Mutating a minibinder against a Gaiella monooxygenase

The target is an antibiotic biosynthesis monooxygenase from Gaiella sp.

Target sequence: MFARVTTYELEEGRASESIDVFEPAIGRIRDLDGFVDAYFLVERDGRHAVTMTLWETLDTMERSRVSASSARTEAARDAGAEVTSTYELEVGIHSGASDAGRAMLGGRSRM

Starting minibinder: LSEEAWEKVKDRLRQALRSGGKAREELREVIRSAIEAEGGDFDLEQFLARLGELDADSNQLDLIVAIVFQAYEEYNQ

Predicted structure:
Amino acid sequence: MFARVTTYELEEGRASESIDVFEPAIGRIRDLDGFVDAYFLVERDGRHAVTMTLWETLDTMERSRVSASSARTEAARDAGAEVTSTYELEVGIHSGASDAGRAMLGGRSRM
Amino acid sequence: LSEEAWEKVKDRLRQALRSGGKAREELREVIRSAIEAEGGDFDLEQFLARLGELDADSNQLDLIVAIVFQAYEEYNQ
Repeated sequence: MFARVTTYELEEGRASESIDVFEPAIGRIRDLDGFVDAYFLVERDGRHAVTMTLWETLDTMERSRVSASSARTEAARDAGAEVTSTYELEVGIHSGASDAGRAMLGGRSRM
Repeated sequence: LSEEAWEKVKDRLRQALRSGGKAREELREVIRSAIEAEGGDFDLEQFLARLGELDADSNQLDLIVAIVFQAYEEYNQ
């Protein structure tokens, strides 16, 4: 499983507005092949934000690259946000509360 | 853009990405020229989609896409 992590700098006091702007941008990539999940994270009382999108394979993450860049660049312009960096990463550890019960039943960790 | 025109644009974009500190200025010139040559026939969505043919990383793509949006807006003022 693979992740694309993008960081942003928001204008002061625009976290709520940025959530509304970024929601449709995530919607545009949600239907792409290999999409798993997405998060838009905002710093409370701060100016930093993060998108993290999860993909089944390296190939599906790479194939999404142009669509994702177009979506986030448009959303950032609409929100008055600056894209500061993007990282493409392999998920080294994946742990969730619901997966702990499955891992015990299945005999193999999904970590 | 025609296939021949697109191949020239791709080569110029690749060259601009290798120019180091001048990359942003060179990218702007290549993109502005491509928009102006097509005029009202410039297809923004098609141009963006074809950027996948570049061997560019996500940070390079973000730079190019931002310049495309800015240049397109300026042309249509």

All structures and binding effects here are model predictions, so experiments could show something different.

Trial 1 combines the binder mutations L48->A and D62->G, and the variant's predicted affinity sinks far below that of the parent, meaning the best design so far. L48 only grazes the target's V66 and S70, whereas D62 hydrogen bonds to the target's S69 and T86 and forms a salt bridge with its R72. The variant has no reliable bound structure. Glycine removes the carboxylate and tends to loosen a helix, so it is a natural suspect, but this trial cannot separate the two mutations.

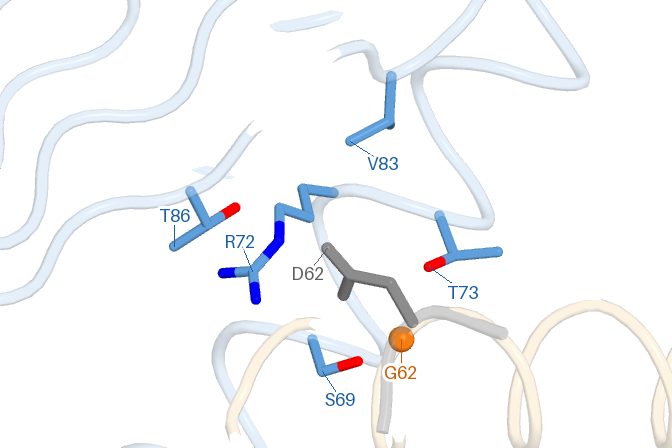
D62->G overlaid on the parent's pose near target S69, R72 and T86, with the old side chain in gray, the new residue in orange and the target's residues in blue. Dashes in these pictures mark polar contacts in a single prediction; only those that persist from model to model count as bonds in the text.

Introduce N59->S in trial 2 and what you get is a predicted decline in binding. The binder's N59 hydrogen bonds to the backbone of the target's T86, while serine makes no lasting contact, probably because it is too short to reach.

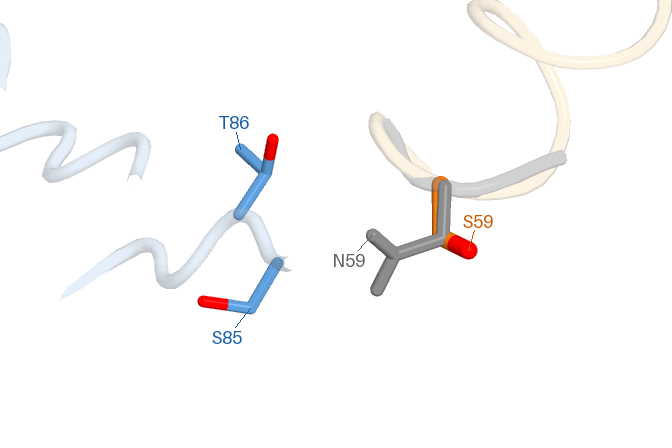
N59->S beside target S85 and T86.

Trial 3 puts E73->N up against the parent, and its modelled binding is judged worse. The binder's E73 forms a salt bridge with the target's R77, which the neutral asparagine only brushes. The hydrogen bond from binder D62 to target T86 also disappears. Losing the charge pair seems the simplest explanation.

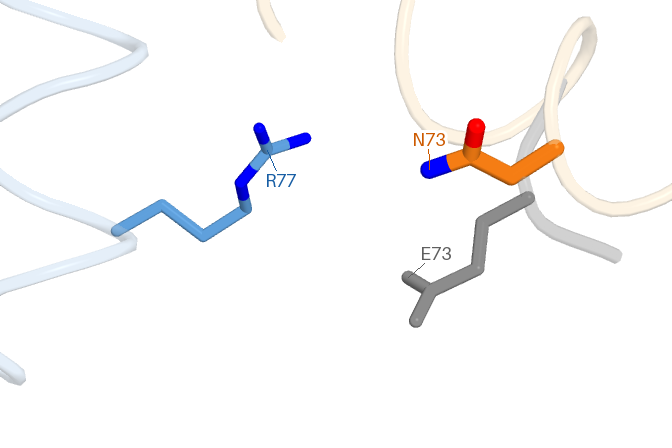
E73->N beside target R77.

In trial 4, S58->A appears to impair binding in the model. The binder's S58 rests against the target's T86 and hydrogen bonds to its E88. Alanine touches both but has no hydroxyl for that bond. Around the target's S69, binder L61 gains packing and binder D62 loses its backbone hydrogen bond. Position 58 may need a polar group.

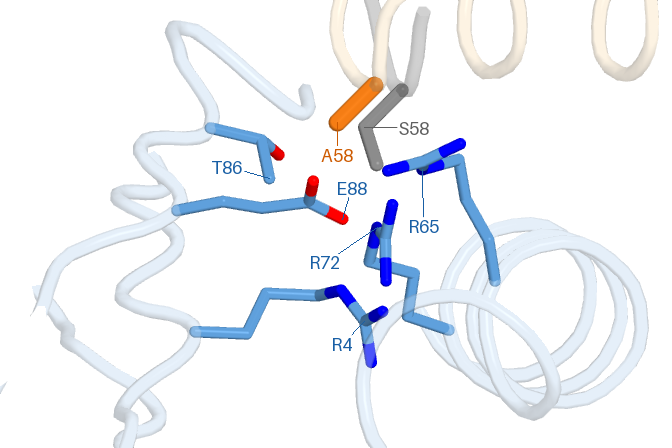
S58->A among target R4, R65, R72, T86 and E88.

The L48->I variant of trial 5 looks like a better binder than the parent in the prediction. Like leucine, isoleucine sits in the binder's third helix and only skims the target's V66 and S70, but binder D62 now also packs against target R72. The branched side chain might subtly adjust how the fourth helix, which supplies the main contacts, is seated. I48 is carried forward.

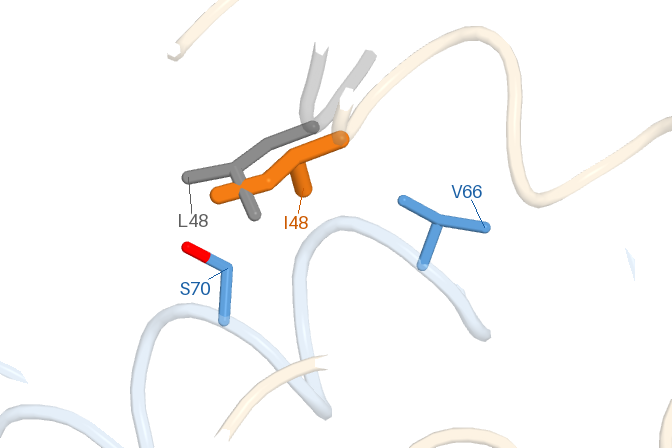
L48->I near target V66 and S70.

Trial 6 is L51->I, and the variant's predicted affinity falls below the parent's. Both side chains, again in the third helix, have only a glancing contact with the target's V66, so the contacts don't explain the drop. L51 stays.

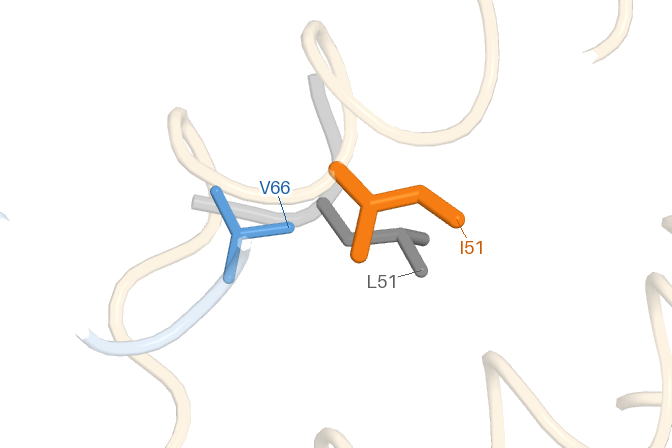
L51->I near target V66.

Make A49->N in trial 7 and you get no real shift in predicted binding. Alanine and asparagine alike lie at the fringe of the target's V66, where an amide apparently has little to add or disturb. The parent keeps A49.

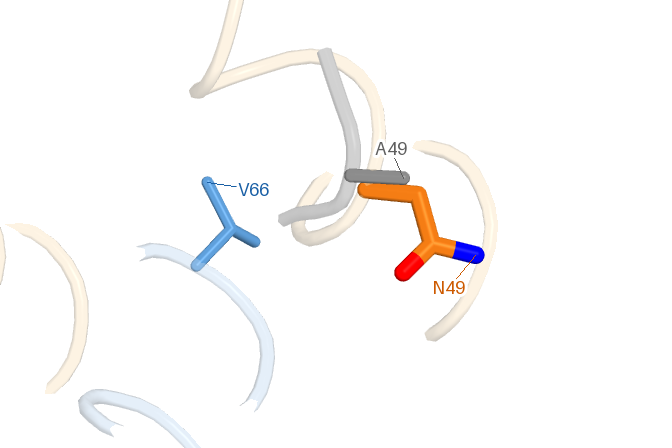
A49->N near target V66.

Trial 8 tests E73->D, whose computed binding is judged about equivalent to the parent's. Aspartate is shorter than glutamate but keeps the salt bridge to the target's R77. Since the similarly sized asparagine fared worse, charge seems to matter more here than length. E73 remains.

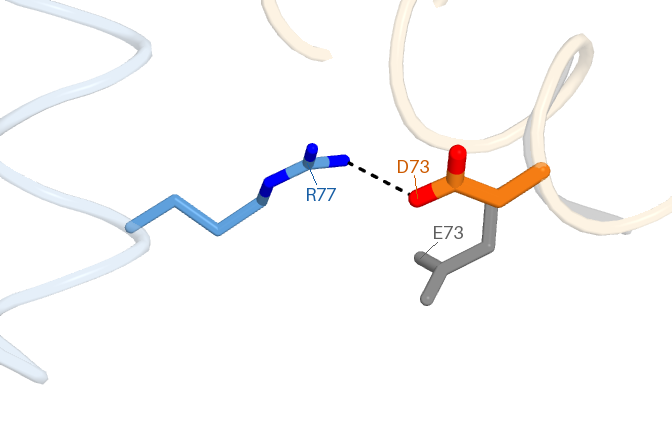
E73->D beside target R77.

In trial 9, S58->D and A66->N together appear to improve modelled binding. The binder's D58 gives up serine's hydrogen bond to the target's E88 but forms salt bridges with its R4 and R72, and packs against its T86 and E88. Those arginines plausibly offset the repulsion from having E88 so close. The binder's N66 settles against the target's T73, where alanine had only light contact with T73 and R77. Meanwhile, binder N59 loses its backbone bond to target T86. Both mutations enter the parent, and neither can be credited alone.

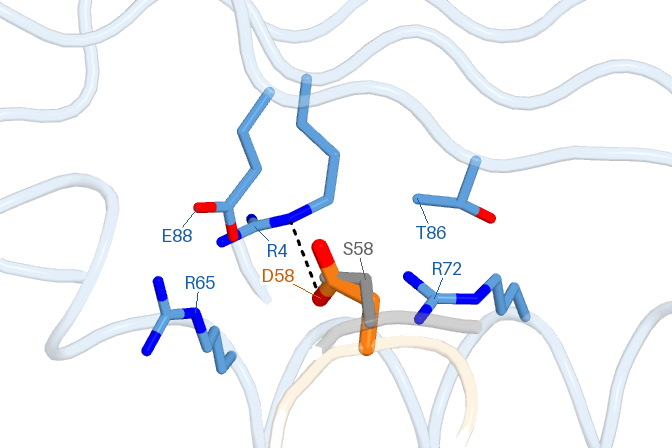
S58->D among target R4, R65, R72, T86 and E88.

The N66->Y variant in trial 10 looks like a worse binder than the parent, going by the model. Tyrosine keeps the packing on the target's T73 and extends it to R77, so touching more of the target is no guarantee of a gain. The ring may be awkwardly large here, though the contacts don't show a cause.

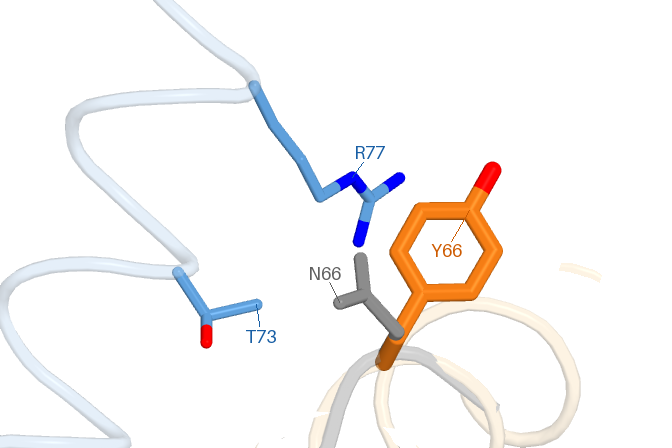
N66->Y beside target T73 and R77.

With I48->Q in trial 11, predicted affinity drops far below the parent's. Although isoleucine hardly meets the target's V66 and S70, the glutamine variant cannot be placed on the target with any confidence. Leucine and isoleucine both support a complex, which suggests that a hydrophobic residue here helps hold the binder's own helices together.

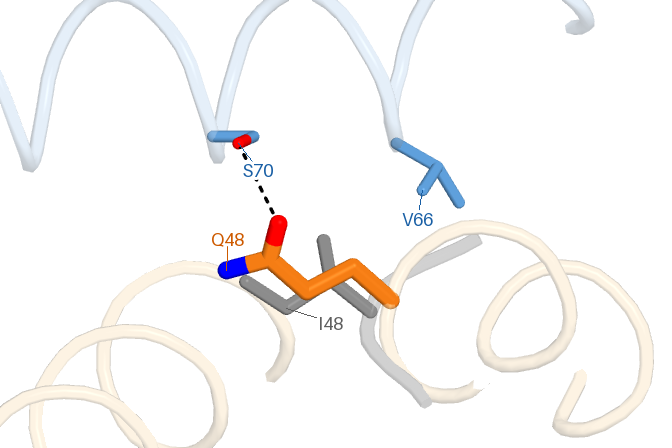
I48->Q near target V66 and S70.

Introduce F69->H in trial 12 and the result is a large decline in predicted binding. The binder's F69 lies across T73, E74 and R77 on a target helix, and histidine retains only R77. New packing of binder D58 on target R65 and binder D62 on target T73 does not compensate. The smaller, more polar ring probably covers the nonpolar parts of those side chains less well.

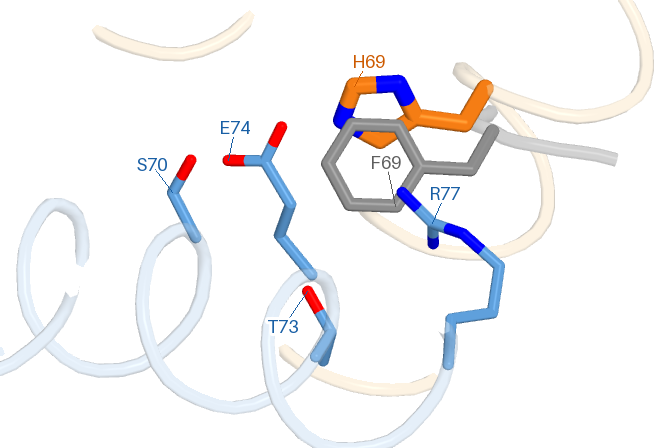
F69->H beside target T73, E74 and R77.

Trial 13 sets Q70->D against the parent, and its modelled binding is judged better. The binder's Q70 hydrogen bonded to the target's R77 in the starting design but is only loosely in touch with it in this parent. Aspartate makes a salt bridge there, and binder D58 gains packing on target R65. An arginine can engage more than one carboxylate, which likely lets D70 share R77 with the binder's E73. D70 joins the parent.

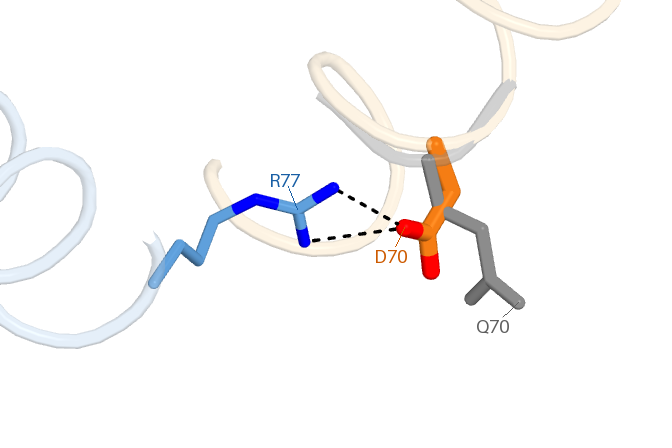
Q70->D beside target R77.

In trial 14, L61->Y appears to impair predicted binding severely. The binder's L61 nestles against the target's R65 and V66, while the tyrosine variant yields no dependable complex. A long, rigid ring with a hydroxyl probably does not fit the space that leucine fills.

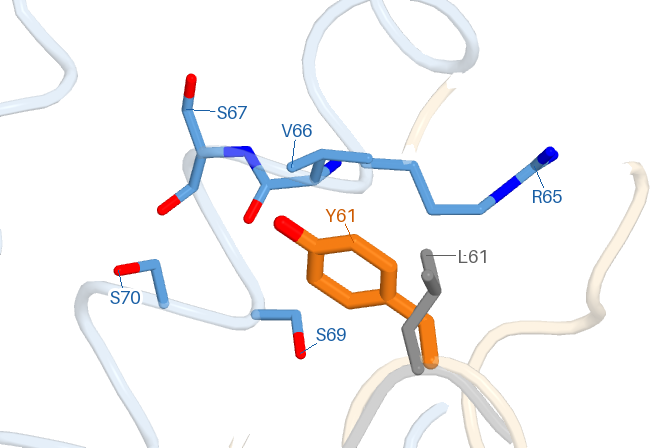
L61->Y overlaid on the parent's pose near target R65, V66 and S69.

The S19->A variant of trial 15 looks like neither a better nor a worse binder than the parent in the model. This position is in the binder's first helix, and neither residue has any consistent contact with the target. S19 is retained.

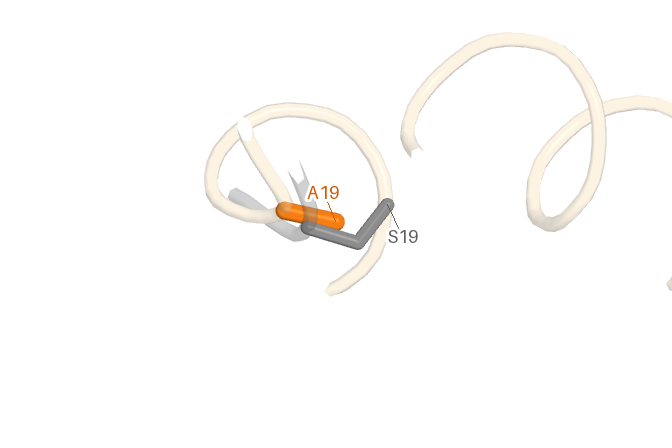
S19->A, with no target residue close enough to be drawn.

Trial 16 is D62->V, and the variant's expected affinity sinks far below the parent's. The binder's D62 bonds to the target's S69 through both backbone and side chain, and pairs with its R72. Valine can offer neither the charge nor the side-chain hydrogen bond, and no trustworthy bound structure emerges. This mutation stands alone, so it points to the importance of D62 more clearly than trial 1 does.

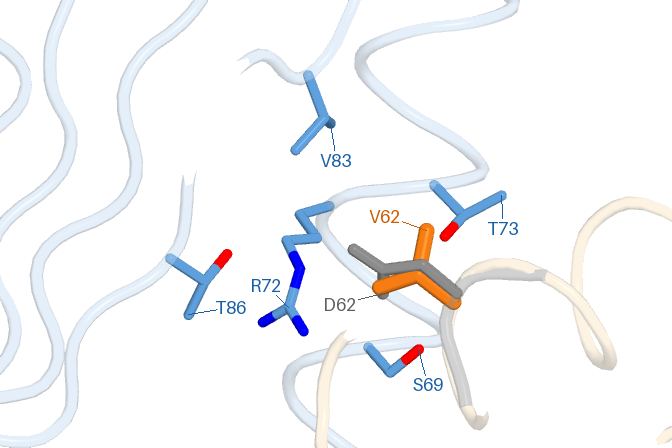
D62->V overlaid on the parent's pose near target S69, R72 and T86.

The best design overall is the one from trial 13, carrying L48->I, S58->D, A66->N and Q70->D. It is predicted to bind far better than the starting design, and its interface is modelled with confidence.

Final minibinder: LSEEAWEKVKDRLRQALRSGGKAREELREVIRSAIEAEGGDFDLEQFIARLGELDADDNQLDLIVNIVFDAYEEYNQ

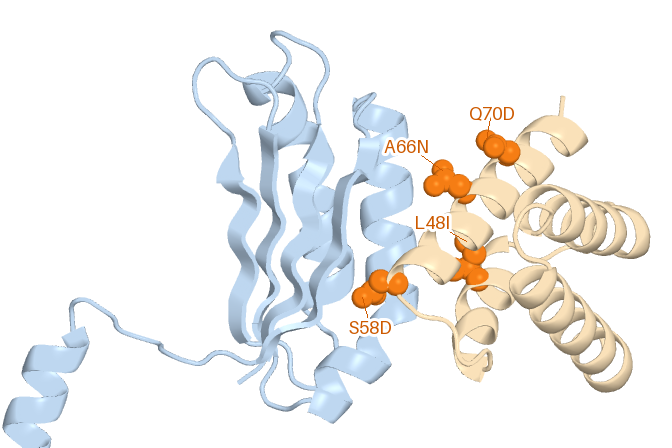
The final complex, with the target in pale blue, the binder in pale orange and the side chains that differ from the start as orange spheres.

The predictions favor a binder whose fourth helix presents acidic side chains to the target's arginines. In the final model, binder D58 pairs with target R4, R65 and R72, and binder D62 with target R72 and S69. Binder D70 and E73 both pair with target R77, and either acid serves at 73. The binder's N66 rests on target T73 and also hydrogen bonds to R77, though its benefit is only seen together with D58.

Between these charges, the predictions favor well-fitted hydrophobic residues: binder L61 against target R65 and V66, and binder F69 across target T73, E74 and R77. Binder V65 also packs on target T73 but is untested. In the third helix, isoleucine is preferred at 48 and leucine at 51. The binder changes to avoid, by these predictions, are removing the charge at 62 or 73, tyrosine at 61 or 66, histidine at 69, glutamine at 48, alanine at 58 and, at least in the starting design, serine at 59.